# Interface substitutions in a minibinder for a CMP/dCMP-type deaminase domain-containing protein

Target sequence: MNDQGKQFLKLAIEQAKKSVEQGGFPAGAVIVKDGKIVSKAVSIGFIHNDPSGHAETAAIREACKSLKTVNLEDAVMYESIECCVMCFSVAYWAGVSKIVYACKKTPEMVAKHYYEGTTNNLTLNNENNRQIELVFASEFEQESLKVIQDWESQGGFNKK

Starting binder sequence: NEIREYLRRLRAALREVRAAVARGEEPDRDTVIEASYYVVLLLEEAEARGVDSFDAADYGEGGYSVAELRALLRFLKSFLPRAQ

Computed backbone of the complex, before any changes:
């Protein structure tokens, strides 16, 4: 991953920090097309009473609205934590070409109900009619995981 | 053997969860998460090995099918609020 891609991934992690500051789940996403940031988002579901309001889905909605299109072909989504099934599928329908994520989904996160279940995005991707390039940026995992750990230390689920 | 340990840990945590439910009490959150963790690990191992169950004959204790593990995960999740 080049220096520009690392910068975009760091911005997604900063969105996760902003989400926590606003009382949301520690997730952030940045949509990039043609080397330019098109949108950034935090988790907004609890603010809007919208169960689909995950950071990734919010970022994709904003990008499509800003560009006046439903087609984000050649766009790259940078995310602080691996997609759930919903957000991965939204990225598919939007035509997103590539997803770069800083933190993997773990059995512990599934057990804590941060994810709906055990579905593996690589398996889901392989079964789809079009594949999204999936890139795990392992060098950023500890930075992203720390945002989650700090959120948990502040009460996590039990925060209003 | 990792599977035996996962099964042992799951059964111990499930015993505590079920006892609380039988008394009409809310089960301890950390115990629910622990049980869920071992269910997830067992589901991942079943997929990696291409098996539909972990039989007692092989692991020295009562076993679980994949279907039973998924039902347990649903049951345990009913005690946990969604993160979002």
């Amino acid at each position: 991953m080049n220096d520009q891609g690392k910068q975009f991934l760091k911005l997604a992690i900063e969105q996760a920090k902003k989400s926590v500051e606003q009382g949301g789940f520690p997730a952030g996403a940045v949509i990039v097309k043609d080397g330019k940031i098109v949108s950034k988002a935090v988790s907004i579901g609890f603010i809007h009473n919208d169960p689909s309001g995950h950071a990734e889905t919010a970022a994709i909605r904003e990008a499509c609205k800003s560009l006046k299109t439903v087609n984000l072909e050649d766009a790259v989504m940078y995310e602080s934590i691996e997609c759930c099934v919903m957000c991965f599928s939204v990225a598919y329908w939007a035509g997103v070409s590539k997803i770069v994520y800083a933190c993997k989904k773990t059995p512990e996160m599934v057990a804590k109900h941060y994810y709906e279940g055990t579905t593996n995005n690589l398996t889901l991707n392989n079964e789809n009619n079009r594949q999204i390039e999936l890139v795990f940026a392992s060098e950023f995992e500890q930075e992203s995981l720390k945002v989650i750990q700090d959120w948990e230390s502040q009460g996590g689920f039990n925060k209003k | 053997n990792e599977i035996r340990e996962y099964l042992r840990r799951l059964r111990a945590a499930l015993r505590e969860v079920r006892a609380a439910v039988a008394r009409g009490e809310e089960p301890d959150r950390d115990t629910v998460i622990e049980a869920s963790y071992y269910v997830v690990l067992l589901l991942e191992e079943a997929e990696a090995r291409g098996v539909d169950s972990f039989d007692a004959a092989d692991y020295g204790e009562g076993g679980y099918s994949v279907a039973e593990l998924r039902a347990l995960l649903r049951f345990l999740k009913s005690f946990l609020p969604r993160a979002q």

All structures and changes in binding described here are computed predictions, not laboratory measurements.

## The binder's second and third helices

Design 1 makes the substitutions R29D and L41V in helix 2, and it is predicted to bind worse than the starting binder. Originally, R29 rests against target F157 and L41 against target P107. The variant cannot be placed reliably on the target, so its contacts are unknown. Shortening either side chain could cost packing, and R29D also reverses a charge. The starting binder remains the current lead.

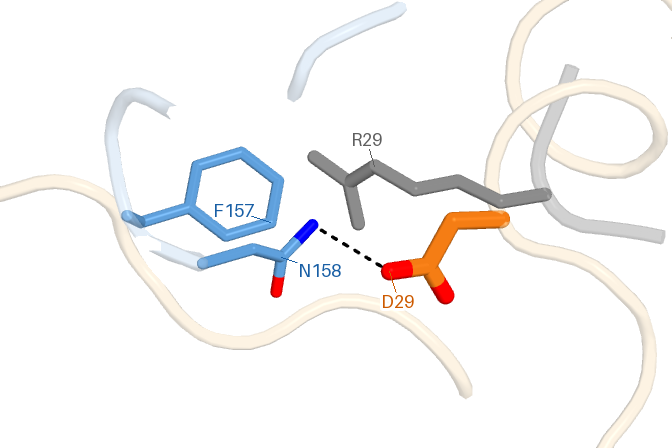
R29D near target F157 and N158, with the old side chain in gray, the new one in orange and target residues in blue. Here and below, any dashes link polar atoms that lie close in one sampled model; only those that persist from model to model count as bonds in the text.

Design 2 introduces K77W in helix 3, and predicted affinity increases. The lysine donates a hydrogen bond to the backbone of target V110 and lies against target H113. Tryptophan hydrogen-bonds to the backbone of target V110 and A111 while packing against V110, H113 and E116. Its indole ring combines a donor with a broad, rigid surface, which probably outweighs losses elsewhere, including the hydrogen bond from binder R70 to target T118. This design becomes the current lead.

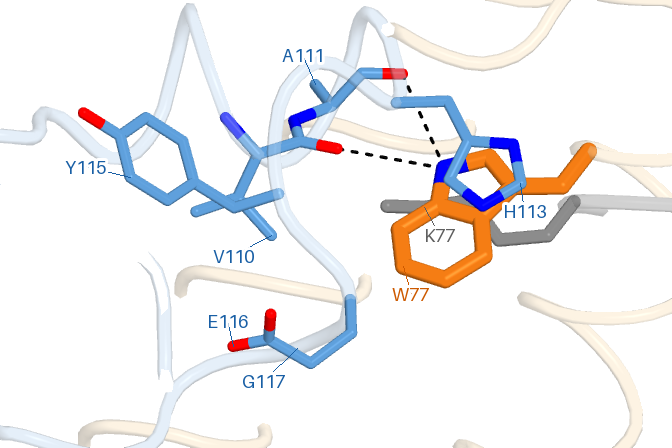
K77W beside target V110, A111, H113 and E116.

With V40Y in helix 2, design 3 is predicted to bind far more weakly than the current lead. The valine fits against target P107 and V110, whereas the tyrosine variant has no dependable bound arrangement. A likely explanation is that a space suited to a small branched side chain cannot accommodate a phenol ring. V40 stays.

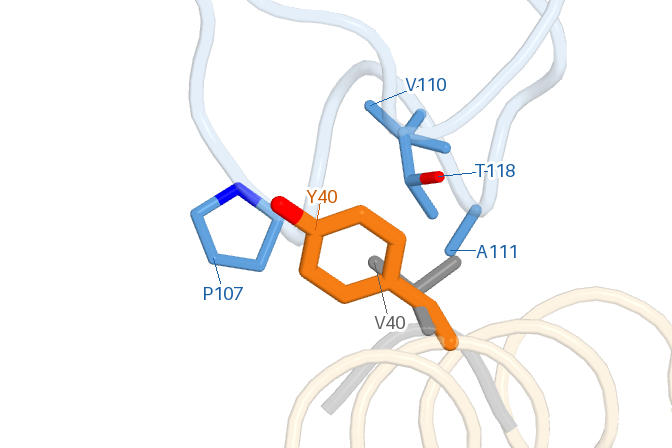
V40Y with target P107, V110, A111 and T118.

Design 4 pairs I33M with Y37M in helix 2 and comes out far behind in the prediction. M33 lies against target K112, just as the isoleucine does. Y37, however, covers target P107 and E108, while M37 only grazes target A111. Aromatic rings stack well on proline, so losing the tyrosine is the more plausible cause, although neither substitution is tested alone. Both are discarded.

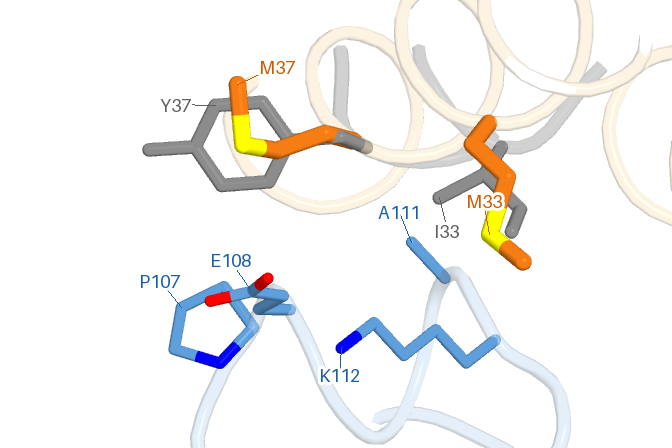
Y37M and I33M alongside target P107, E108, A111 and K112.

Design 5 carries E44Y and E47K, farther along helix 2, and is predicted to bind more tightly. E44 makes only glancing contact with target P107 and T118, and E47 has no consistent partner. In the variant, Y44 packs against both of those target residues, and K47 donates a hydrogen bond to the backbone of target T118. The pair appears to extend the helix's contact surface, but this comparison cannot divide the credit. Both join K77W in the current lead.

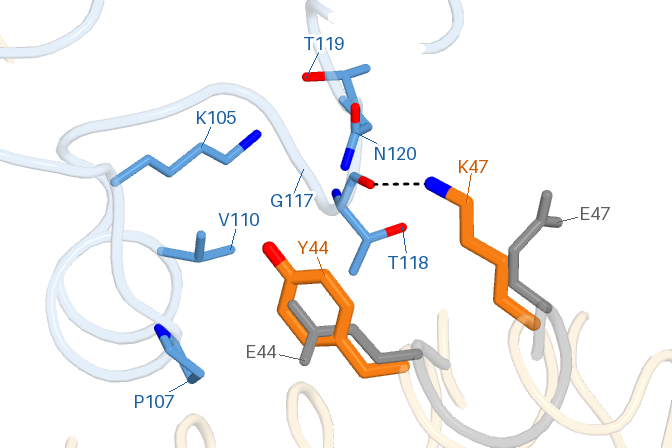
E44Y and E47K near target P107, T118 and their neighbors.

## The C-terminal loop and helix 2

In design 6, R82E reverses a charge in the binder's C-terminal loop, and predicted affinity is essentially unchanged. The arginine only brushes target H113 and F157. The glutamate settles against H113, and binder Q84 gains a hydrogen bond to target H54, yet these contacts bring no clear benefit. Charge at position 82 seems to matter little, and the current lead keeps R82.

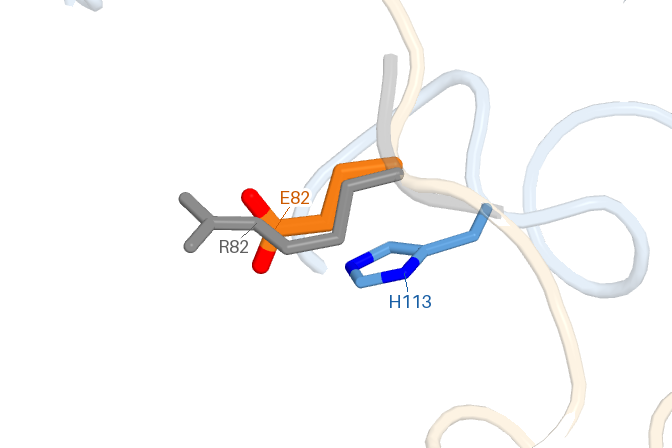
R82E next to target H113.

Design 7 combines L41K in helix 2 with L80R in the loop and is predicted to bind worse. K41 still touches target P107, while R80 preserves the packing on target K112 and adds a hydrogen bond to its backbone. The contacts alone do not explain the decline. Possibly the charged groups are costly to withdraw from water, or arginine sits poorly beside the target's lysine. Both leucines are retained.

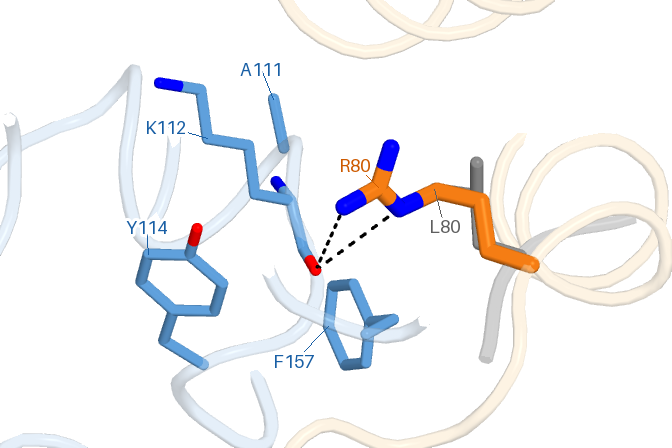
L80R with target A111, K112, Y114 and F157.

Design 8 makes the single substitution Y44I, and predicted affinity decreases. Isoleucine meets the same target residues as tyrosine, P107 and T118, but binder K47 loses its hydrogen bond to the T118 backbone. Hydrophobic character alone thus seems insufficient at position 44. The longer, flatter tyrosine may cover this surface better, and it stays in the current lead.

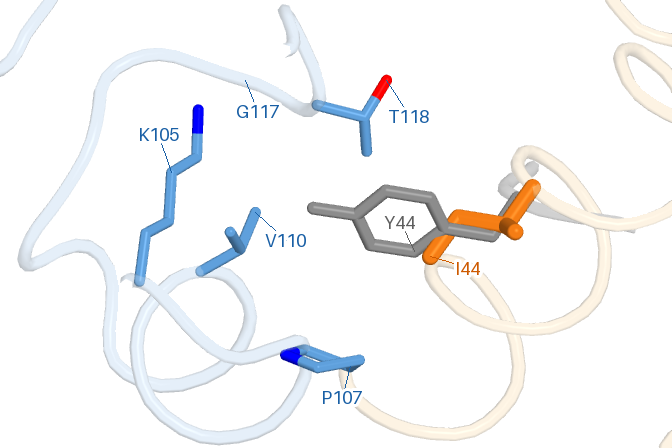
Y44I near target K105, P107, V110 and T118.

## Helix 3 and the end of the binder chain

Design 9, with R29N and W77T, is predicted to bind much worse. Binder position 29 hardly reaches the target with either side chain. At position 77, threonine keeps contact with target H113 but gives up the hydrogen bonds to the target backbone and the packing on V110 and E116. Other contacts shift too: binder R70 replaces K47 as the hydrogen-bond partner of target T118. Removing the indole probably does most of the damage, though R29N may contribute. Neither is kept.

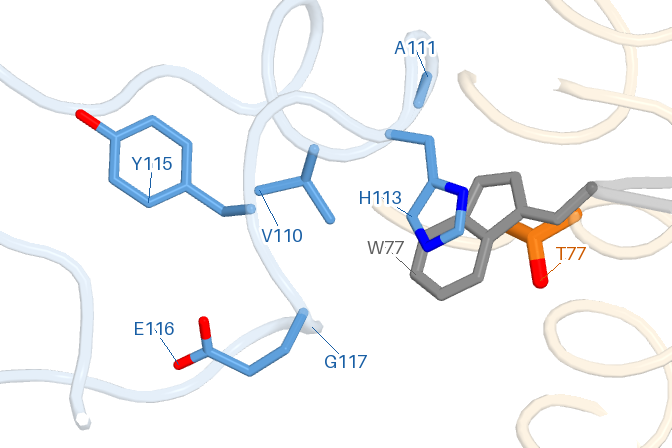
W77T beside target V110, A111, H113 and E116.

Design 10 introduces W77F and Q84F, and it falls behind the current lead in the prediction. F77 is aromatic but has no side-chain donor, and it packs only against target H113. At the chain's end, Q84 touches target F46 and hydrogen-bonds through its own backbone to target S43, whereas F84 lies against target F25 and H54. Each substitution removes hydrogen bonding, so either could be responsible, and both are dropped.

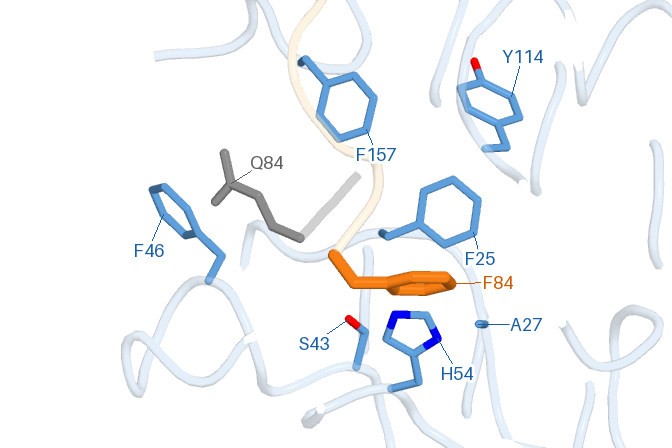
Q84F among target F25, S43, F46 and H54.

Design 11 contains W77M alone and is predicted to bind more weakly. Methionine reaches target A111 and H113 but makes none of tryptophan's hydrogen bonds to the target backbone. Contacts gained elsewhere, such as a hydrogen bond from binder R70 to target T118, apparently fail to compensate. Because this design isolates position 77, it suggests that a flexible hydrophobic chain cannot stand in for a ring bearing a donor. W77 remains.

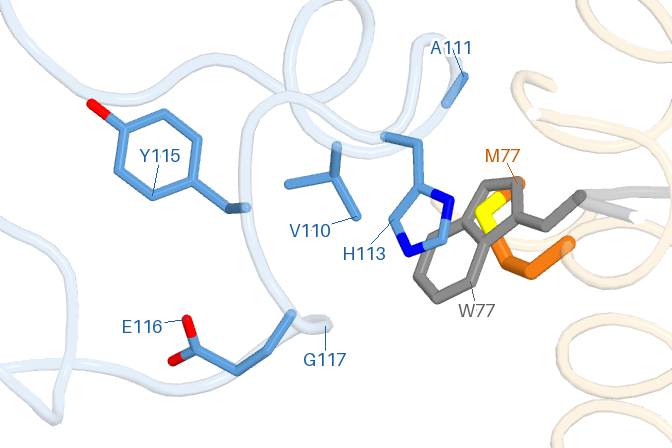
W77M with target V110, A111, H113 and E116.

Design 12 places A83R in the loop and comes out ahead in the prediction. Alanine contacts only target F157. Arginine extends among target F25, H54, Y114 and F157 and donates a hydrogen bond to the Y114 backbone. Its long chain and flat, positively charged guanidinium group suit aromatic surroundings, so it probably fills space that a methyl group leaves empty. A83R is carried into the current lead.

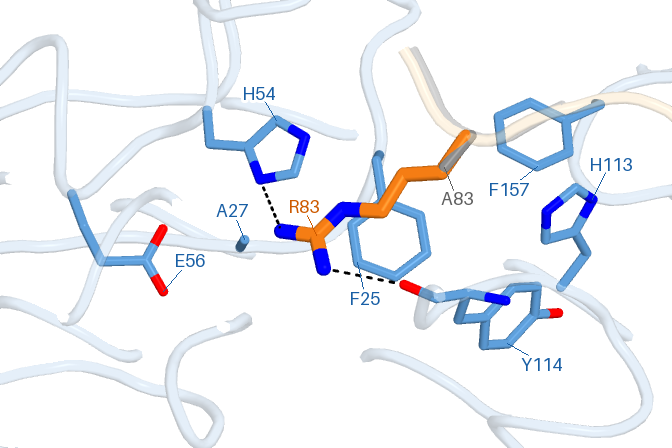
A83R among target F25, H54, Y114 and F157.

## The face of helix 2 and its neighbors

In design 13, S36L and L43V alter helix 2, and predicted affinity falls. Binder position 36 sits against target A111 as either serine or leucine. Binder V43 packs against target T118, which L43 scarcely reaches. No lost contact accounts for the result, though leucine may be too bulky for the close approach to A111. The current lead is unchanged.

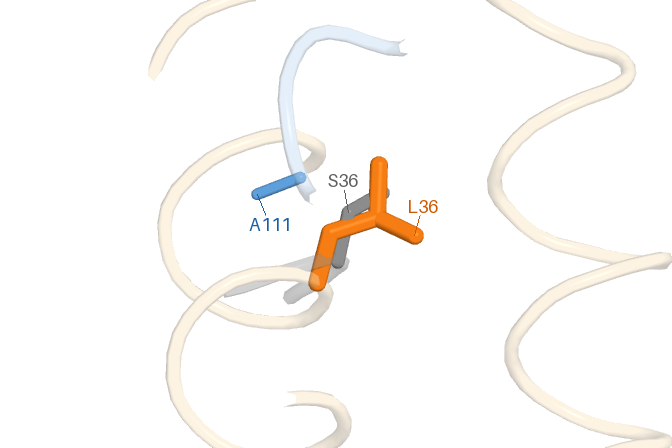
S36L opposite target A111.

Design 14 joins L43Q to W77N and is predicted to bind worse. Binder Q43 gains packing on target T118, but N77 retains only the contact with target H113. Asparagine can donate hydrogen bonds, yet it may be too short to reach the backbone groups that tryptophan engages. This reading agrees with the other variants at position 77, although L43Q could share the cost. Both are set aside.

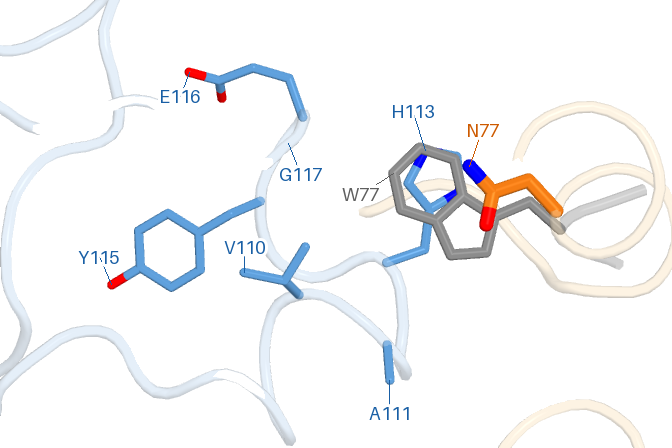
W77N near target V110, A111, H113 and E116.

With Y37S and L80M, design 15 comes out behind in the prediction. M80 preserves the leucine's contact with target K112, whereas S37 loses target P107 and E108 and merely skims A111. The pattern resembles design 4 and again points to the tyrosine ring, with the same caution about paired substitutions. The current lead keeps Y37 and L80.

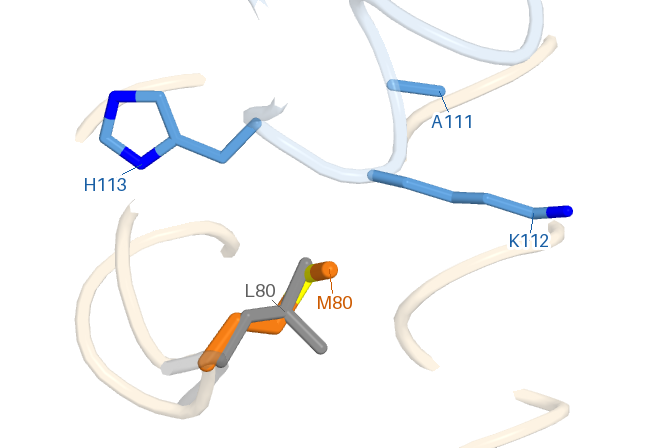
L80M beside target A111, K112 and H113.

Design 16 restores a starting residue through K47E and is predicted to bind about as well as the current lead. The hydrogen bond to the backbone of target T118 disappears, and the glutamate finds no lasting partner, while binder L43 now packs against T118. The lysine therefore seems dispensable here, which suggests that E44Y supplies most of the gain in design 5. With no improvement, K47 stays.

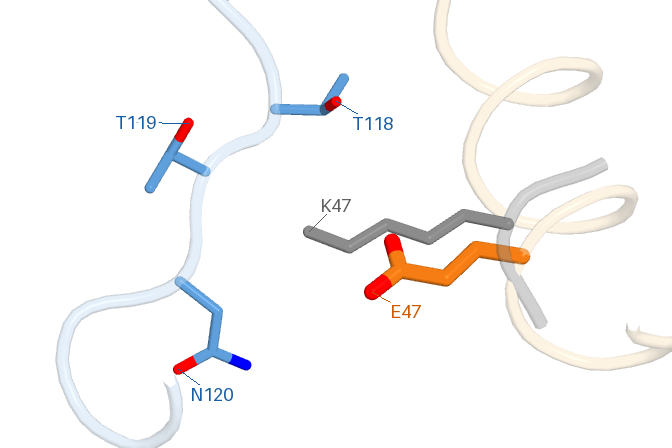
K47E near target T118, T119 and N120.

## The interface as a whole

The best design overall is design 12, which carries E44Y, E47K, K77W and A83R. It is predicted to bind far better than the starting binder, and its interface is modelled with confidence.

Final binder sequence: NEIREYLRRLRAALREVRAAVARGEEPDRDTVIEASYYVVLLLYEAKARGVDSFDAADYGEGGYSVAELRALLRFLWSFLPRRQ

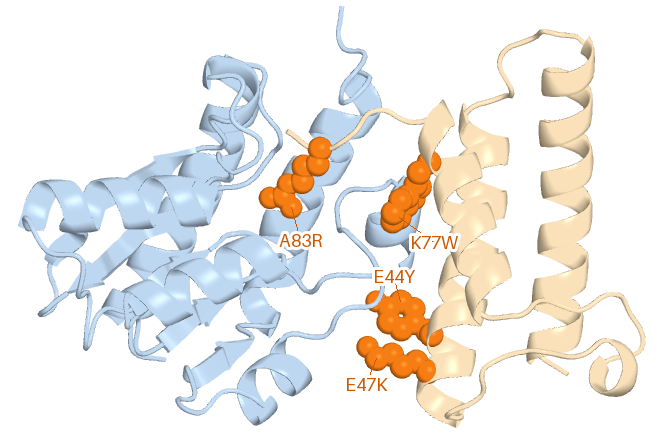
The whole final complex, with the target in pale blue, the binder in pale orange and side chains that differ from the start as orange spheres.

The predictions favor a binder that engages three neighboring parts of this target. Around target P107, helix 2 does best with tyrosines at binder positions 37 and 44, a compact valine at 40 and, less certainly, leucine at 41. Along the target backbone at V110 and A111, binder position 77 calls for both a broad surface and a hydrogen-bond donor, which tryptophan provides. Among target F25, H54, Y114 and F157, binder position 83 benefits from the reach and hydrogen bonding of arginine.

Binder positions 47 and 82 tolerate either charge. The predictions argue against a bulky ring at 40, isoleucine at 44 and smaller replacements for W77. On the weaker evidence of paired substitutions, they also disfavor removing the ring at 37, enlarging S36 and exchanging the leucines at 41 and 80 for positively charged residues.